# Side-chain replacements in a minibinder against cytochrome b-c1 complex subunit 7

The target was cytochrome b-c1 complex subunit 7 from a fungus (Fungi incertae sedis), and the binder was a helical minibinder of 71 residues. All structures were computed models, and all binding outcomes were predictions from them rather than measurements.

Target sequence: MSLANYIKSSSFLKKIFVPLGNAYANAAGYRKLGLRYDDIIAEESDVVREALRRLSEKEAYDRAYRLRVAMQCSLSHTELPKEKWTKPEDDIRYLQPIIDEVEREVAERAHFDSLKPTRN

Starting design: SKEMLRNGIFGFQLMILLLKTFLEELREEREAAGEPSEELAREFDEKDRGIREAIAALKRMKAAFEEMLAQ

Here is the predicted structure of the unmutated complex.
Amino acid sequence: MSLANYIKSSSFLKKIFVPLGNAYANAAGYRKLGLRYDDIIAEESDVVREALRRLSEKEAYDRAYRLRVAMQCSLSHTELPKEKWTKPEDDIRYLQPIIDEVEREVAERAHFDSLKPTRN
Amino acid sequence: SKEMLRNGIFGFQLMILLLKTFLEELREEREAAGEPSEELAREFDEKDRGIREAIAALKRMKAAFEEMLAQ
Repeated sequence: MSLANYIKSSSFLKKIFVPLGNAYANAAGYRKLGLRYDDIIAEESDVVREALRRLSEKEAYDRAYRLRVAMQCSLSHTELPKEKWTKPEDDIRYLQPIIDEVEREVAERAHFDSLKPTRN
Repeated sequence: SKEMLRNGIFGFQLMILLLKTFLEELREEREAAGEPSEELAREFDEKDRGIREAIAALKRMKAAFEEMLAQ
């Protein structure tokens, strides 16, 4: 089933997500919702989840706030006023460096574990 | 094109993330309601089901685009 058909068949979700589909066709569309690029990184990997755990309390709070604002804009079929859009200088890659560090640590741990005579 | 696939994947991920945020707010709202009426409980269940169905559909579309990009 296509996304468009699924959304159209549910009147509740139709009102929320048709306008959002247009936003992803624009390279900077997420900024109109107050988001940063790194807010959107998929959380499904263990590496990303660990990186998110390492955020400072302020960074984690600010990320959660940005996500809730963006969600409310989506529910209202609106974008933020232009003065509140994420500016390019504020679109900081705050998560990618932590992801890179976690990946290095995982690789190093796996290397050390491969040198051990037993595991468990 | 590969650019179109990447943009589509990014958009699906954005939608999934926002729906997951909505589920979290719904969970908080349900907890705050304590012992809801049968009517209110059904409304919570309907919203939860609809959001989860939307997430599942978006994940399938994202996976399809990711498969095409890998070729």

The starting design rested mainly on its first helix. Binder Phe10, Gln13, Leu14 and Leu17 gathered around target Ile40, while binder Met15 and Leu19 met the target stretch from Phe17 to Gly21. Farther along, binder Leu18, Thr21, Phe22 and Glu25 surrounded target Met71, and binder Glu28 paired with target Arg68. The second helix touched the target's N-terminal region and supplied a salt bridge from Lys59 to target Glu44.

## Round 1: T21L

T21L had an unfavorable predicted effect on binding. Binder Thr21, in the first helix, had nestled against target Leu67, Arg68 and Met71, but with leucine the binder could not be placed reliably. The larger side chain may not have fitted so close to the target helix. The starting design was retained.

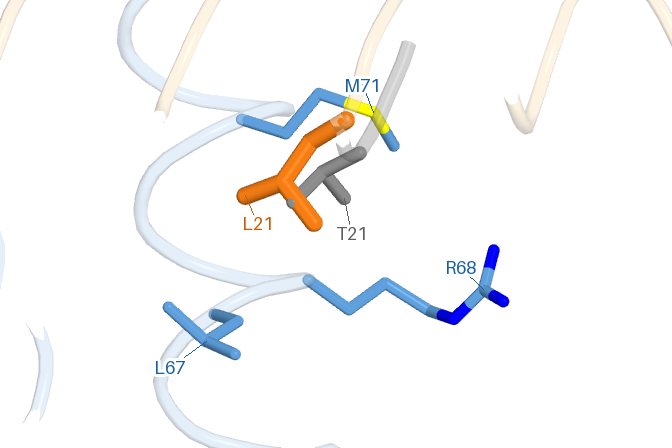
T21L, with the old side chain in gray, the new one in orange, and target Leu67, Arg68 and Met71 in blue. Each close-up shows one of several predicted models, with close polar atoms joined by dashes; a bond that most other predictions lack is treated as absent in the text.

## Round 2: Q13R

The binder was changed by Q13R, with essentially no net effect on predicted binding. Binder Gln13 had lain against target Ile40 and Ala42, whereas arginine hydrogen-bonded to the backbone of Ile40. One long polar side chain apparently could stand in for another, and glutamine stayed.

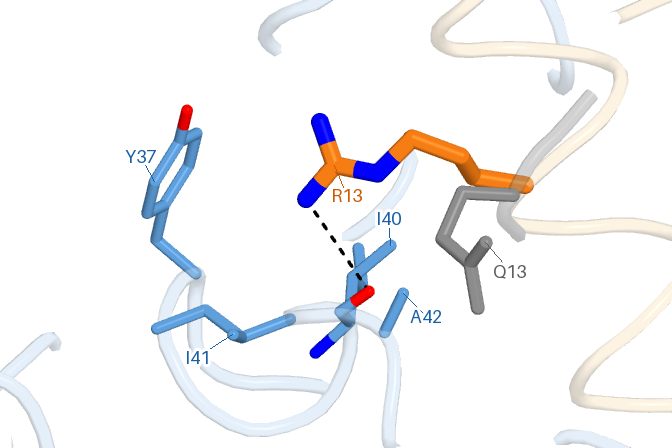
Q13R beside target Tyr37, Ile40, Ile41 and Ala42.

## Round 3: K62R

The K62R replacement boosted predicted affinity for the target. Lys62, in the binder's second helix, had only grazed target Ala42 and Glu44. Arginine formed a salt bridge with Glu44, probably helped by its reach and its broad guanidinium group. Elsewhere, binder Phe10, Phe12 and Leu14 gained contacts with target Ala27, Tyr24 and Ala23, respectively. K62R was carried forward.

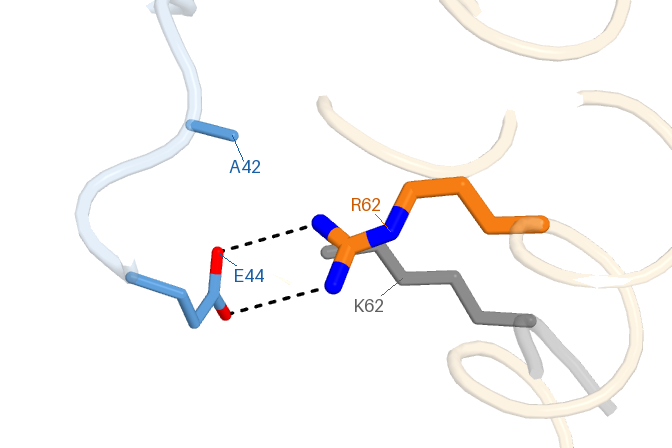
K62R with target Ala42 and Glu44.

## Round 4: T21R

Set against the best design so far, the T21R variant was predicted to be a far weaker binder. The threonine's fit against target Leu67, Arg68 and Met71 gave way to a complex with no dependable arrangement. As with leucine, size was a likely cause, and a positive charge near target Arg68 may have made matters worse. Thr21 stayed in the binder.

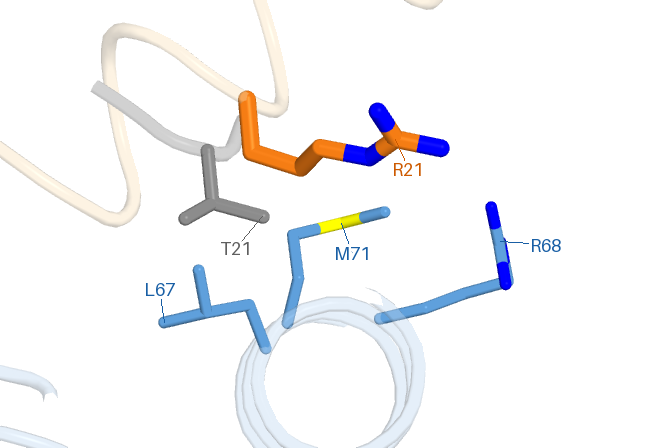
T21R among target Leu67, Arg68 and Met71.

## Round 5: M15S

The binder bearing M15S outperformed the best design so far in predicted binding. Binder Met15 had leaned on target Leu20 and Tyr24. Serine sat against target Phe17 and hydrogen-bonded to the target backbone at Phe17 and Gly21.

The binder also shifted. Its Asn7 gained a hydrogen bond to target Asn26, and its Phe10 and Leu14 met target Ala25 and Leu20, while the first-helix contacts gained in round 3 disappeared. A small side chain with a hydroxyl plausibly let the helices settle closer together. M15S was carried forward with K62R.

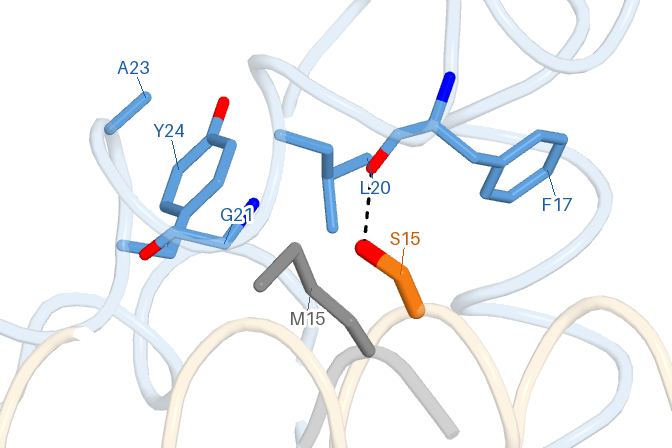
M15S near target Phe17, Leu20, Gly21 and Tyr24.

## Round 6: L19E

For L19E, the computed effect on binding was unfavorable. Leu19, in the binder's first helix, had touched target Leu13 and Phe17, and glutamate kept only Phe17. Binder Leu14 also traded target Leu20 for Gly21. A carboxylate is costly to shield from water, and this nonpolar patch appeared to offer nothing in return. The replacement was dropped.

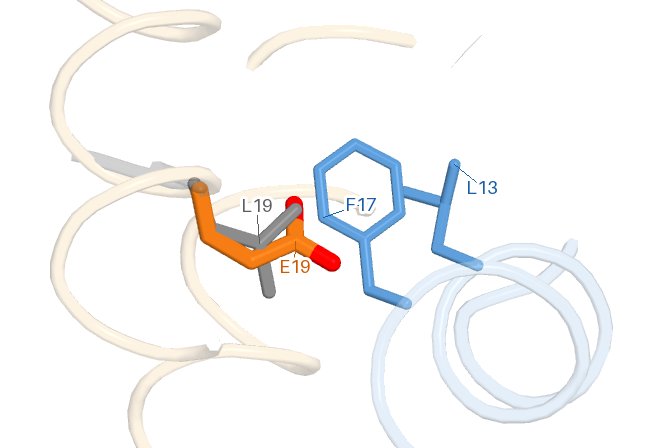
L19E next to target Leu13 and Phe17.

## Round 7: L17E

The binder was changed by L17E, and predicted binding was impaired. Binder Leu17 had spanned target Ile40 and Leu67. Glutamate kept Ile40 and formed a salt bridge with target Arg63, but it lost Leu67 and lay near the negative charge of target Glu43. A hydrogen bond from binder Glu53 to target Ser10 also went. Repulsion and lost packing seemed to outweigh the new ion pair, so leucine stayed.

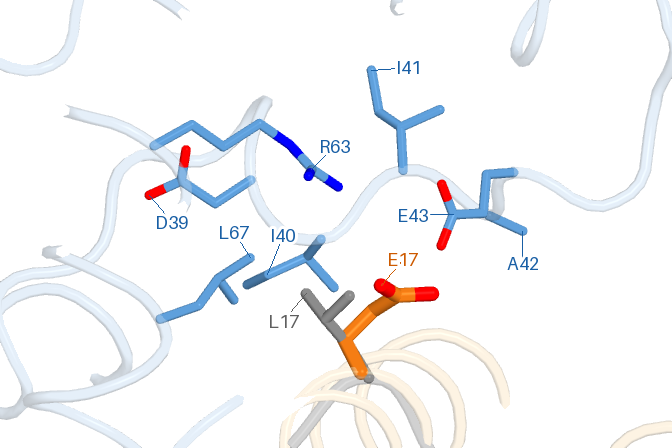
L17E amid target Ile40, Glu43, Arg63 and Leu67.

## Round 8: L18K

The L18K replacement severely compromised predicted affinity. Binder Leu18, midway along the first helix, had been tucked against target Phe17, Leu20 and Ala70. The lysine variant had no trustworthy placement, so its contacts could not be read. The likely problem was a charge pushed into a hydrophobic site, and the variant was set aside.

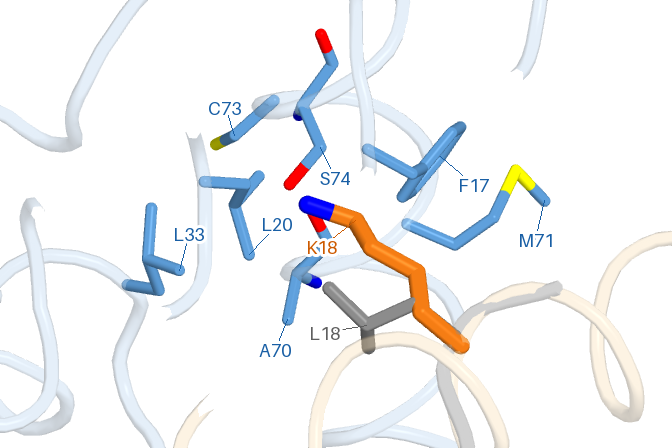
L18K, laid onto the earlier design's pose, with target Phe17, Leu20, Ala70 and Met71.

## Round 9: F10V

Compared with the best design so far, the F10V variant was a far weaker binder in the prediction. The ring of binder Phe10 had reached target Ala25, Tyr30, Tyr37 and Ile40, and with valine the model gave no convincing binding position. Although hydrophobic, valine was presumably too short to fill this partly aromatic pocket. Phenylalanine was retained.

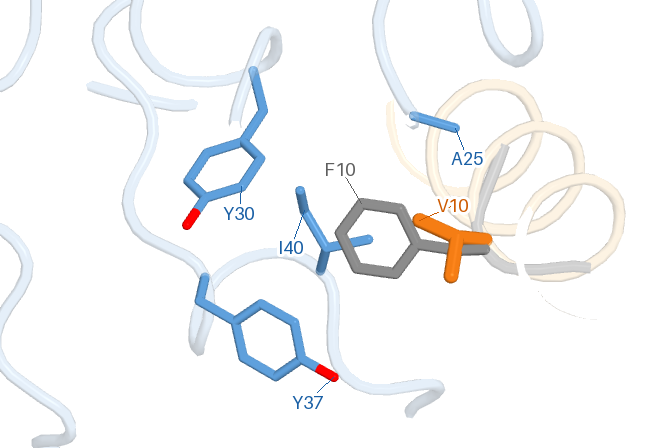
F10V, superimposed on the earlier design's pose, with target Ala25, Tyr30, Tyr37 and Ile40.

## Round 10: L19V

The binder bearing L19V underperformed the best design so far in modeled binding. Where leucine had reached target Leu13 and Phe17, valine made no lasting contact. Binder Gln13 and Lys59 gained contacts elsewhere, while binder Leu14 and Glu53 lost some. Together with L19E, this suggested that the position needed both length and nonpolar character. Leucine stayed.

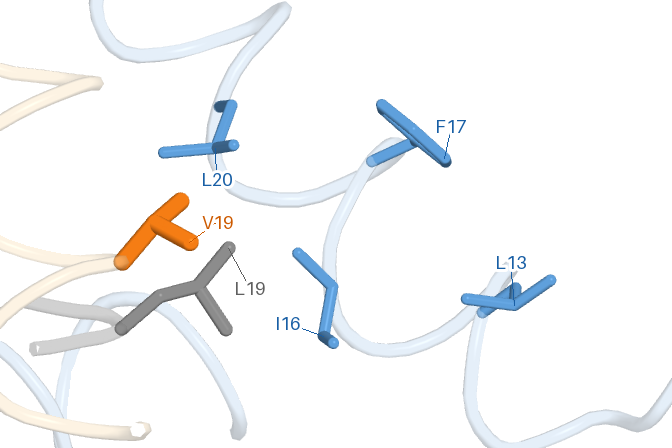
L19V facing target Leu13, Ile16, Phe17 and Leu20.

## Round 11: S15W

S15W had a strongly unfavorable predicted effect on binding. Tryptophan lay against target Ile16, Phe17 and Leu20, but the serine's hydrogen bonds to the target backbone were gone. The binder shifted, and its Leu18 and Leu19 both lost target Phe17, although its Leu19 and Phe22 found new partners. The bulky ring seemed to displace the helix from a better fit. Serine was kept.

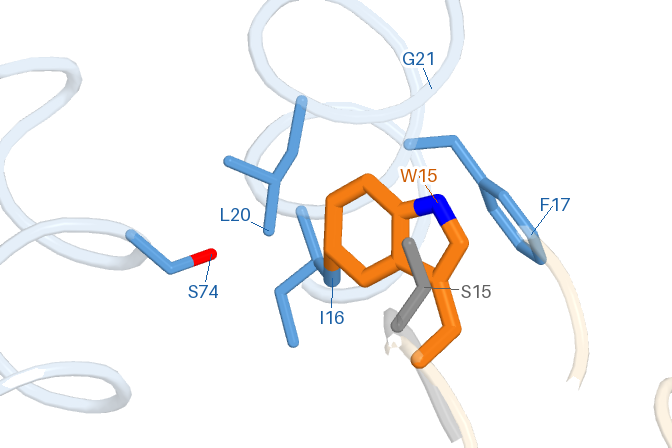
S15W with target Ile16, Phe17, Leu20 and Gly21.

## Round 12: Q13L

The binder was changed by Q13L, and a large predicted impairment followed. Binder Gln13 had rested on target Ala42, and the leucine variant's position on the target was uncertain. That modest contact did not explain so large a loss. Since arginine had been tolerated, a polar group able to donate a hydrogen bond may have mattered. The replacement was discarded.

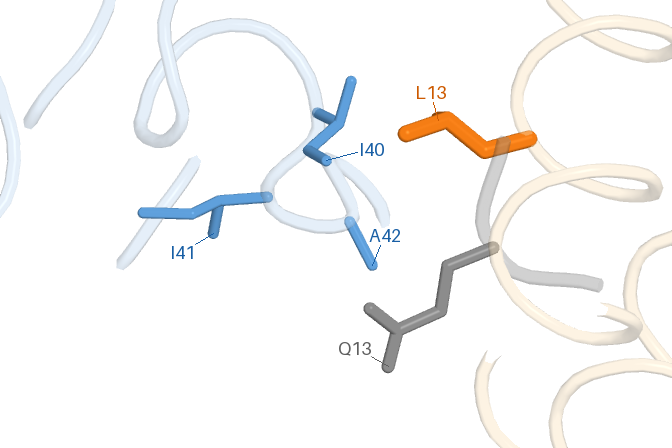
Q13L beside target Ile40, Ile41 and Ala42.

## Round 13: S15P

The S15P replacement sharply reduced computed affinity. Proline still touched target Phe17 and Gly21 but could not donate the serine's hydrogen bonds, and it may have distorted the first helix. On the binder's second helix, Glu53, Ala57 and Met61 lost contacts with target Ser10, Lys14 and Val18, though Lys59 gained one with target Glu44. Serine again stayed.

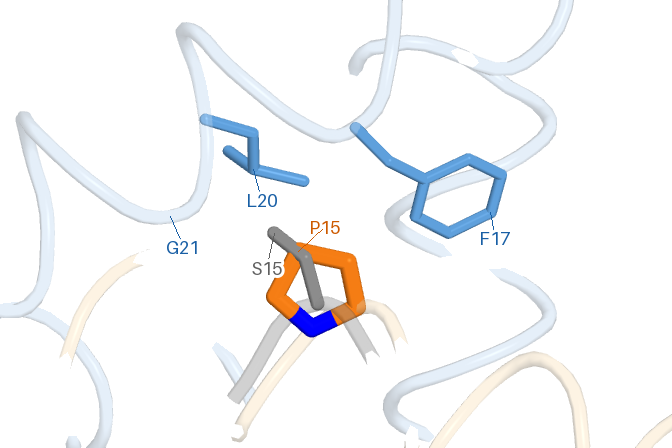
S15P near target Phe17, Leu20 and Gly21.

## Round 14: E25N

Set against the best design so far, the E25N variant was predicted to be a roughly equivalent binder. Late in the first helix, asparagine rested on target Met71 just as glutamate had. Some contacts lapsed elsewhere, including that of binder Thr21 with target Arg68, at no evident cost. The negative charge appeared dispensable, but E25N was not adopted.

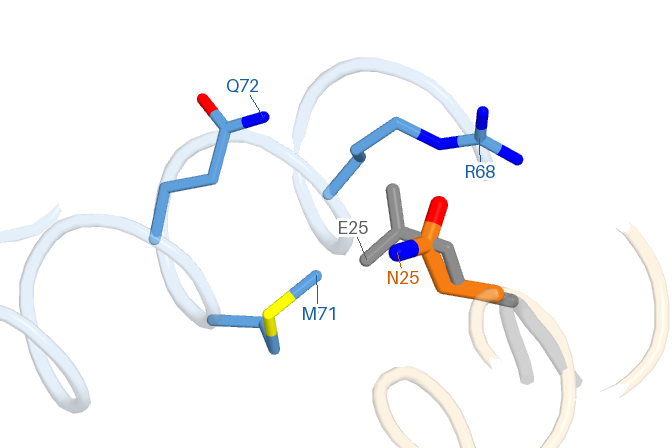
E25N with target Arg68, Met71 and Gln72.

## Round 15: L17I

The binder bearing L17I was predicted to outperform the best design so far. Leucine had touched target Ile40 and Leu67, while isoleucine touched target Glu43 and Leu67. Binder Gln13 now lay against target Ile40 and hydrogen-bonded to its backbone, and binder Ala54 met target Ser10. Moving the side-chain branch may have made room for the glutamine while preserving the nonpolar contact that glutamate had lost. L17I joined M15S and K62R.

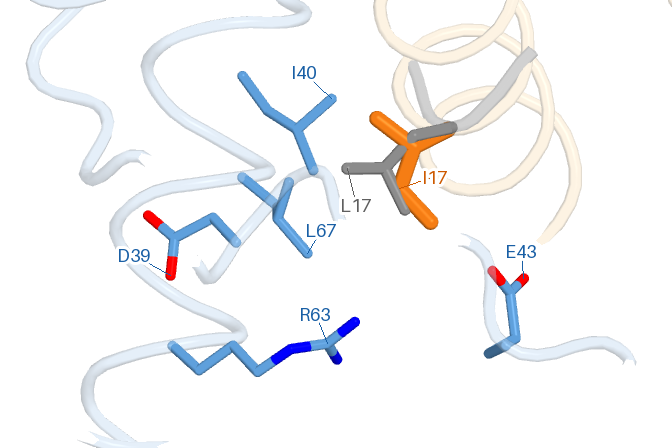
L17I among target Ile40, Glu43, Arg63 and Leu67.

## Round 16: L14Y

For L14Y, the modeled effect on binding was highly unfavorable. Binder Leu14 had sat between target Leu20 and Ile40. Tyrosine kept both and added target Gly21, Tyr24, Leu33 and Leu35, but binder Leu18 lost target Met71 and binder Ala54 lost target Ser10. The wider set of neighbors may have reflected crowding, or the burial of a polar hydroxyl in a nonpolar pocket. Leucine was retained.

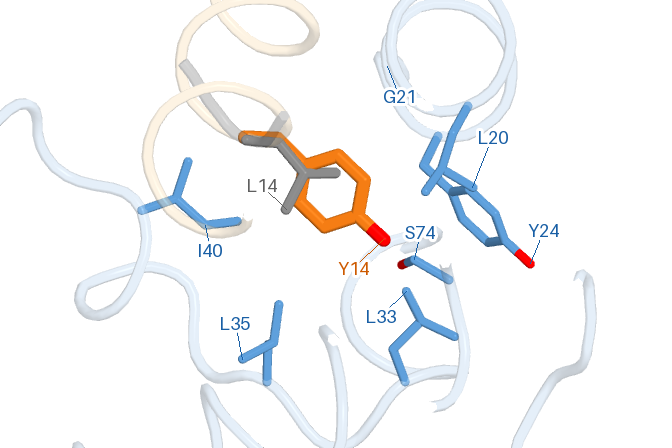
L14Y surrounded by target Leu20, Tyr24, Leu33, Leu35 and Ile40.

## Round 17: E25V

The binder was changed by E25V, and predicted binding was enhanced. Valine kept the glutamate's contact with target Met71 and added one with target Arg68. Binder Leu14 gained target Gly21, while binder Leu18 and Met61 lost target Met71 and Val18. Because removing the charge with asparagine had made little difference, the gain probably came from valine's compact nonpolar surface. E25V was carried forward.

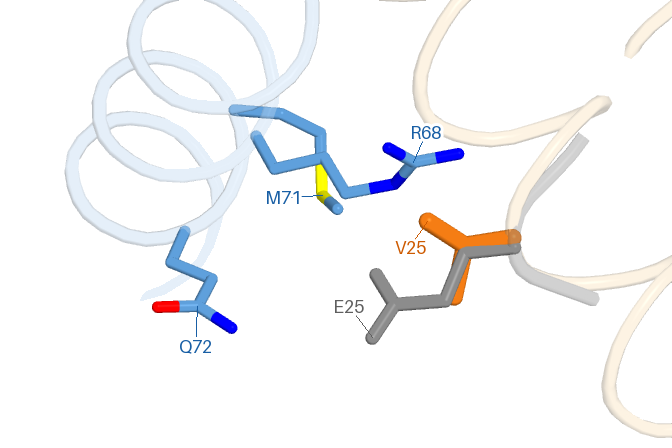
E25V next to target Arg68, Met71 and Gln72.

## Round 18: E53L

The E53L replacement left predicted affinity about unchanged. At this position in the binder's second helix, both glutamate and leucine only brushed target Ser10, so added hydrophobicity seemed to have little to act on. Binder Phe22 lost its contact with target Leu13. The replacement was not adopted.

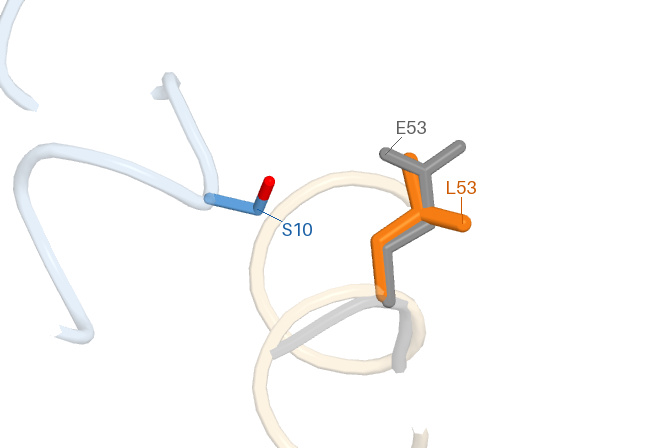
E53L near target Ser10.

## Round 19: Q13D

Relative to the best design so far, the Q13D variant was predicted to be a weaker binder. Binder Gln13 had lain against target Ile40 and Ala42 and hydrogen-bonded to the Ile40 backbone. Aspartate scarcely reached either residue, and the salt bridge from binder Arg62 to target Glu44 was lost. Taken with arginine and leucine, this pointed to a need for a long hydrogen-bond donor. Glutamine stayed.

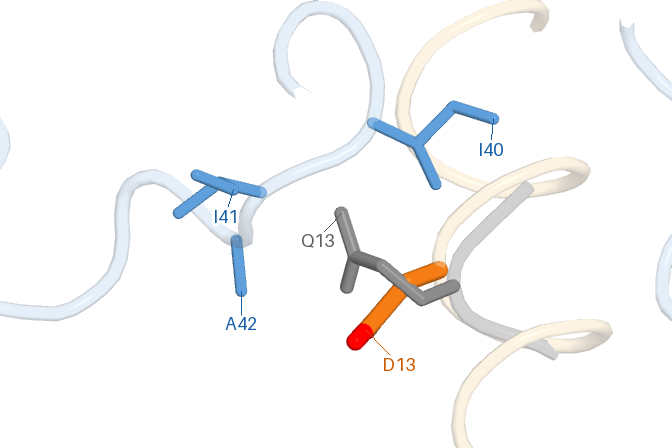
Q13D with target Ile40, Ile41 and Ala42.

## The best design

The best design overall came from round 17 and carried M15S, L17I, E25V and K62R. It ranked far above the starting design in predicted binding, and its interface was modeled with confidence.

Final design: SKEMLRNGIFGFQLSIILLKTFLEVLREEREAAGEPSEELAREFDEKDRGIREAIAALKRMRAAFEEMLAQ

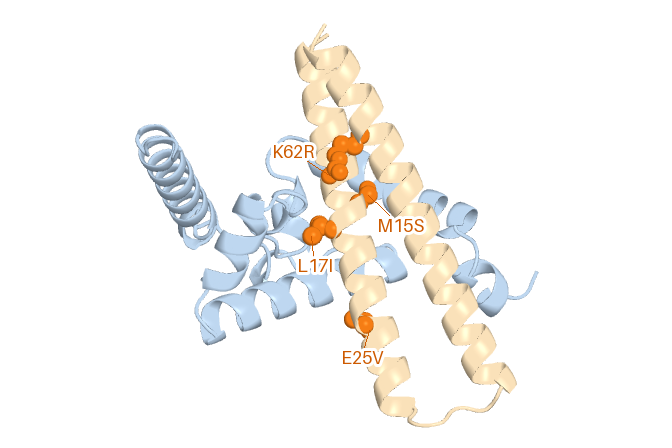
The whole final complex, with the target in pale blue, the binder in pale orange and the side chains that differ from the start as orange spheres.

## What this target wants from a binder

The predictions favored a helix with a hydrophobic face of closely matched side chains. On the binder, that meant an aromatic Phe10 against target Tyr30, Tyr37 and Ile40, and leucines at 14, 18 and 19 around target Phe17, Leu20 and Ala70. Isoleucine did best at binder position 17, against target Leu67, and valine at 25, against target Arg68 and Met71. Binder Phe22 extended this face but was never varied.

Small hydroxyl-bearing residues were favored at binder positions 15 and 21: serine bonded to the target backbone at Phe17, and threonine fitted against target Leu67, Arg68 and Met71. Binder position 13 suited a long polar donor, glutamine or arginine, near the backbone of target Ile40.

Around this core, the models favored complementary charges, with arginine preferred to lysine at binder position 62, opposite target Glu44. The final model also paired binder Lys20 and Lys59 with that acidic patch, binder Glu24 and Glu28 with target Arg68, and binder Glu46 with target Lys8, though none of these was tested by replacement.

The predictions argued against charges at binder positions 17, 18 and 19, bulkier side chains at 14, 15 and 21, shorter ones at 10 and 19, proline at 15, and leucine or aspartate at 13.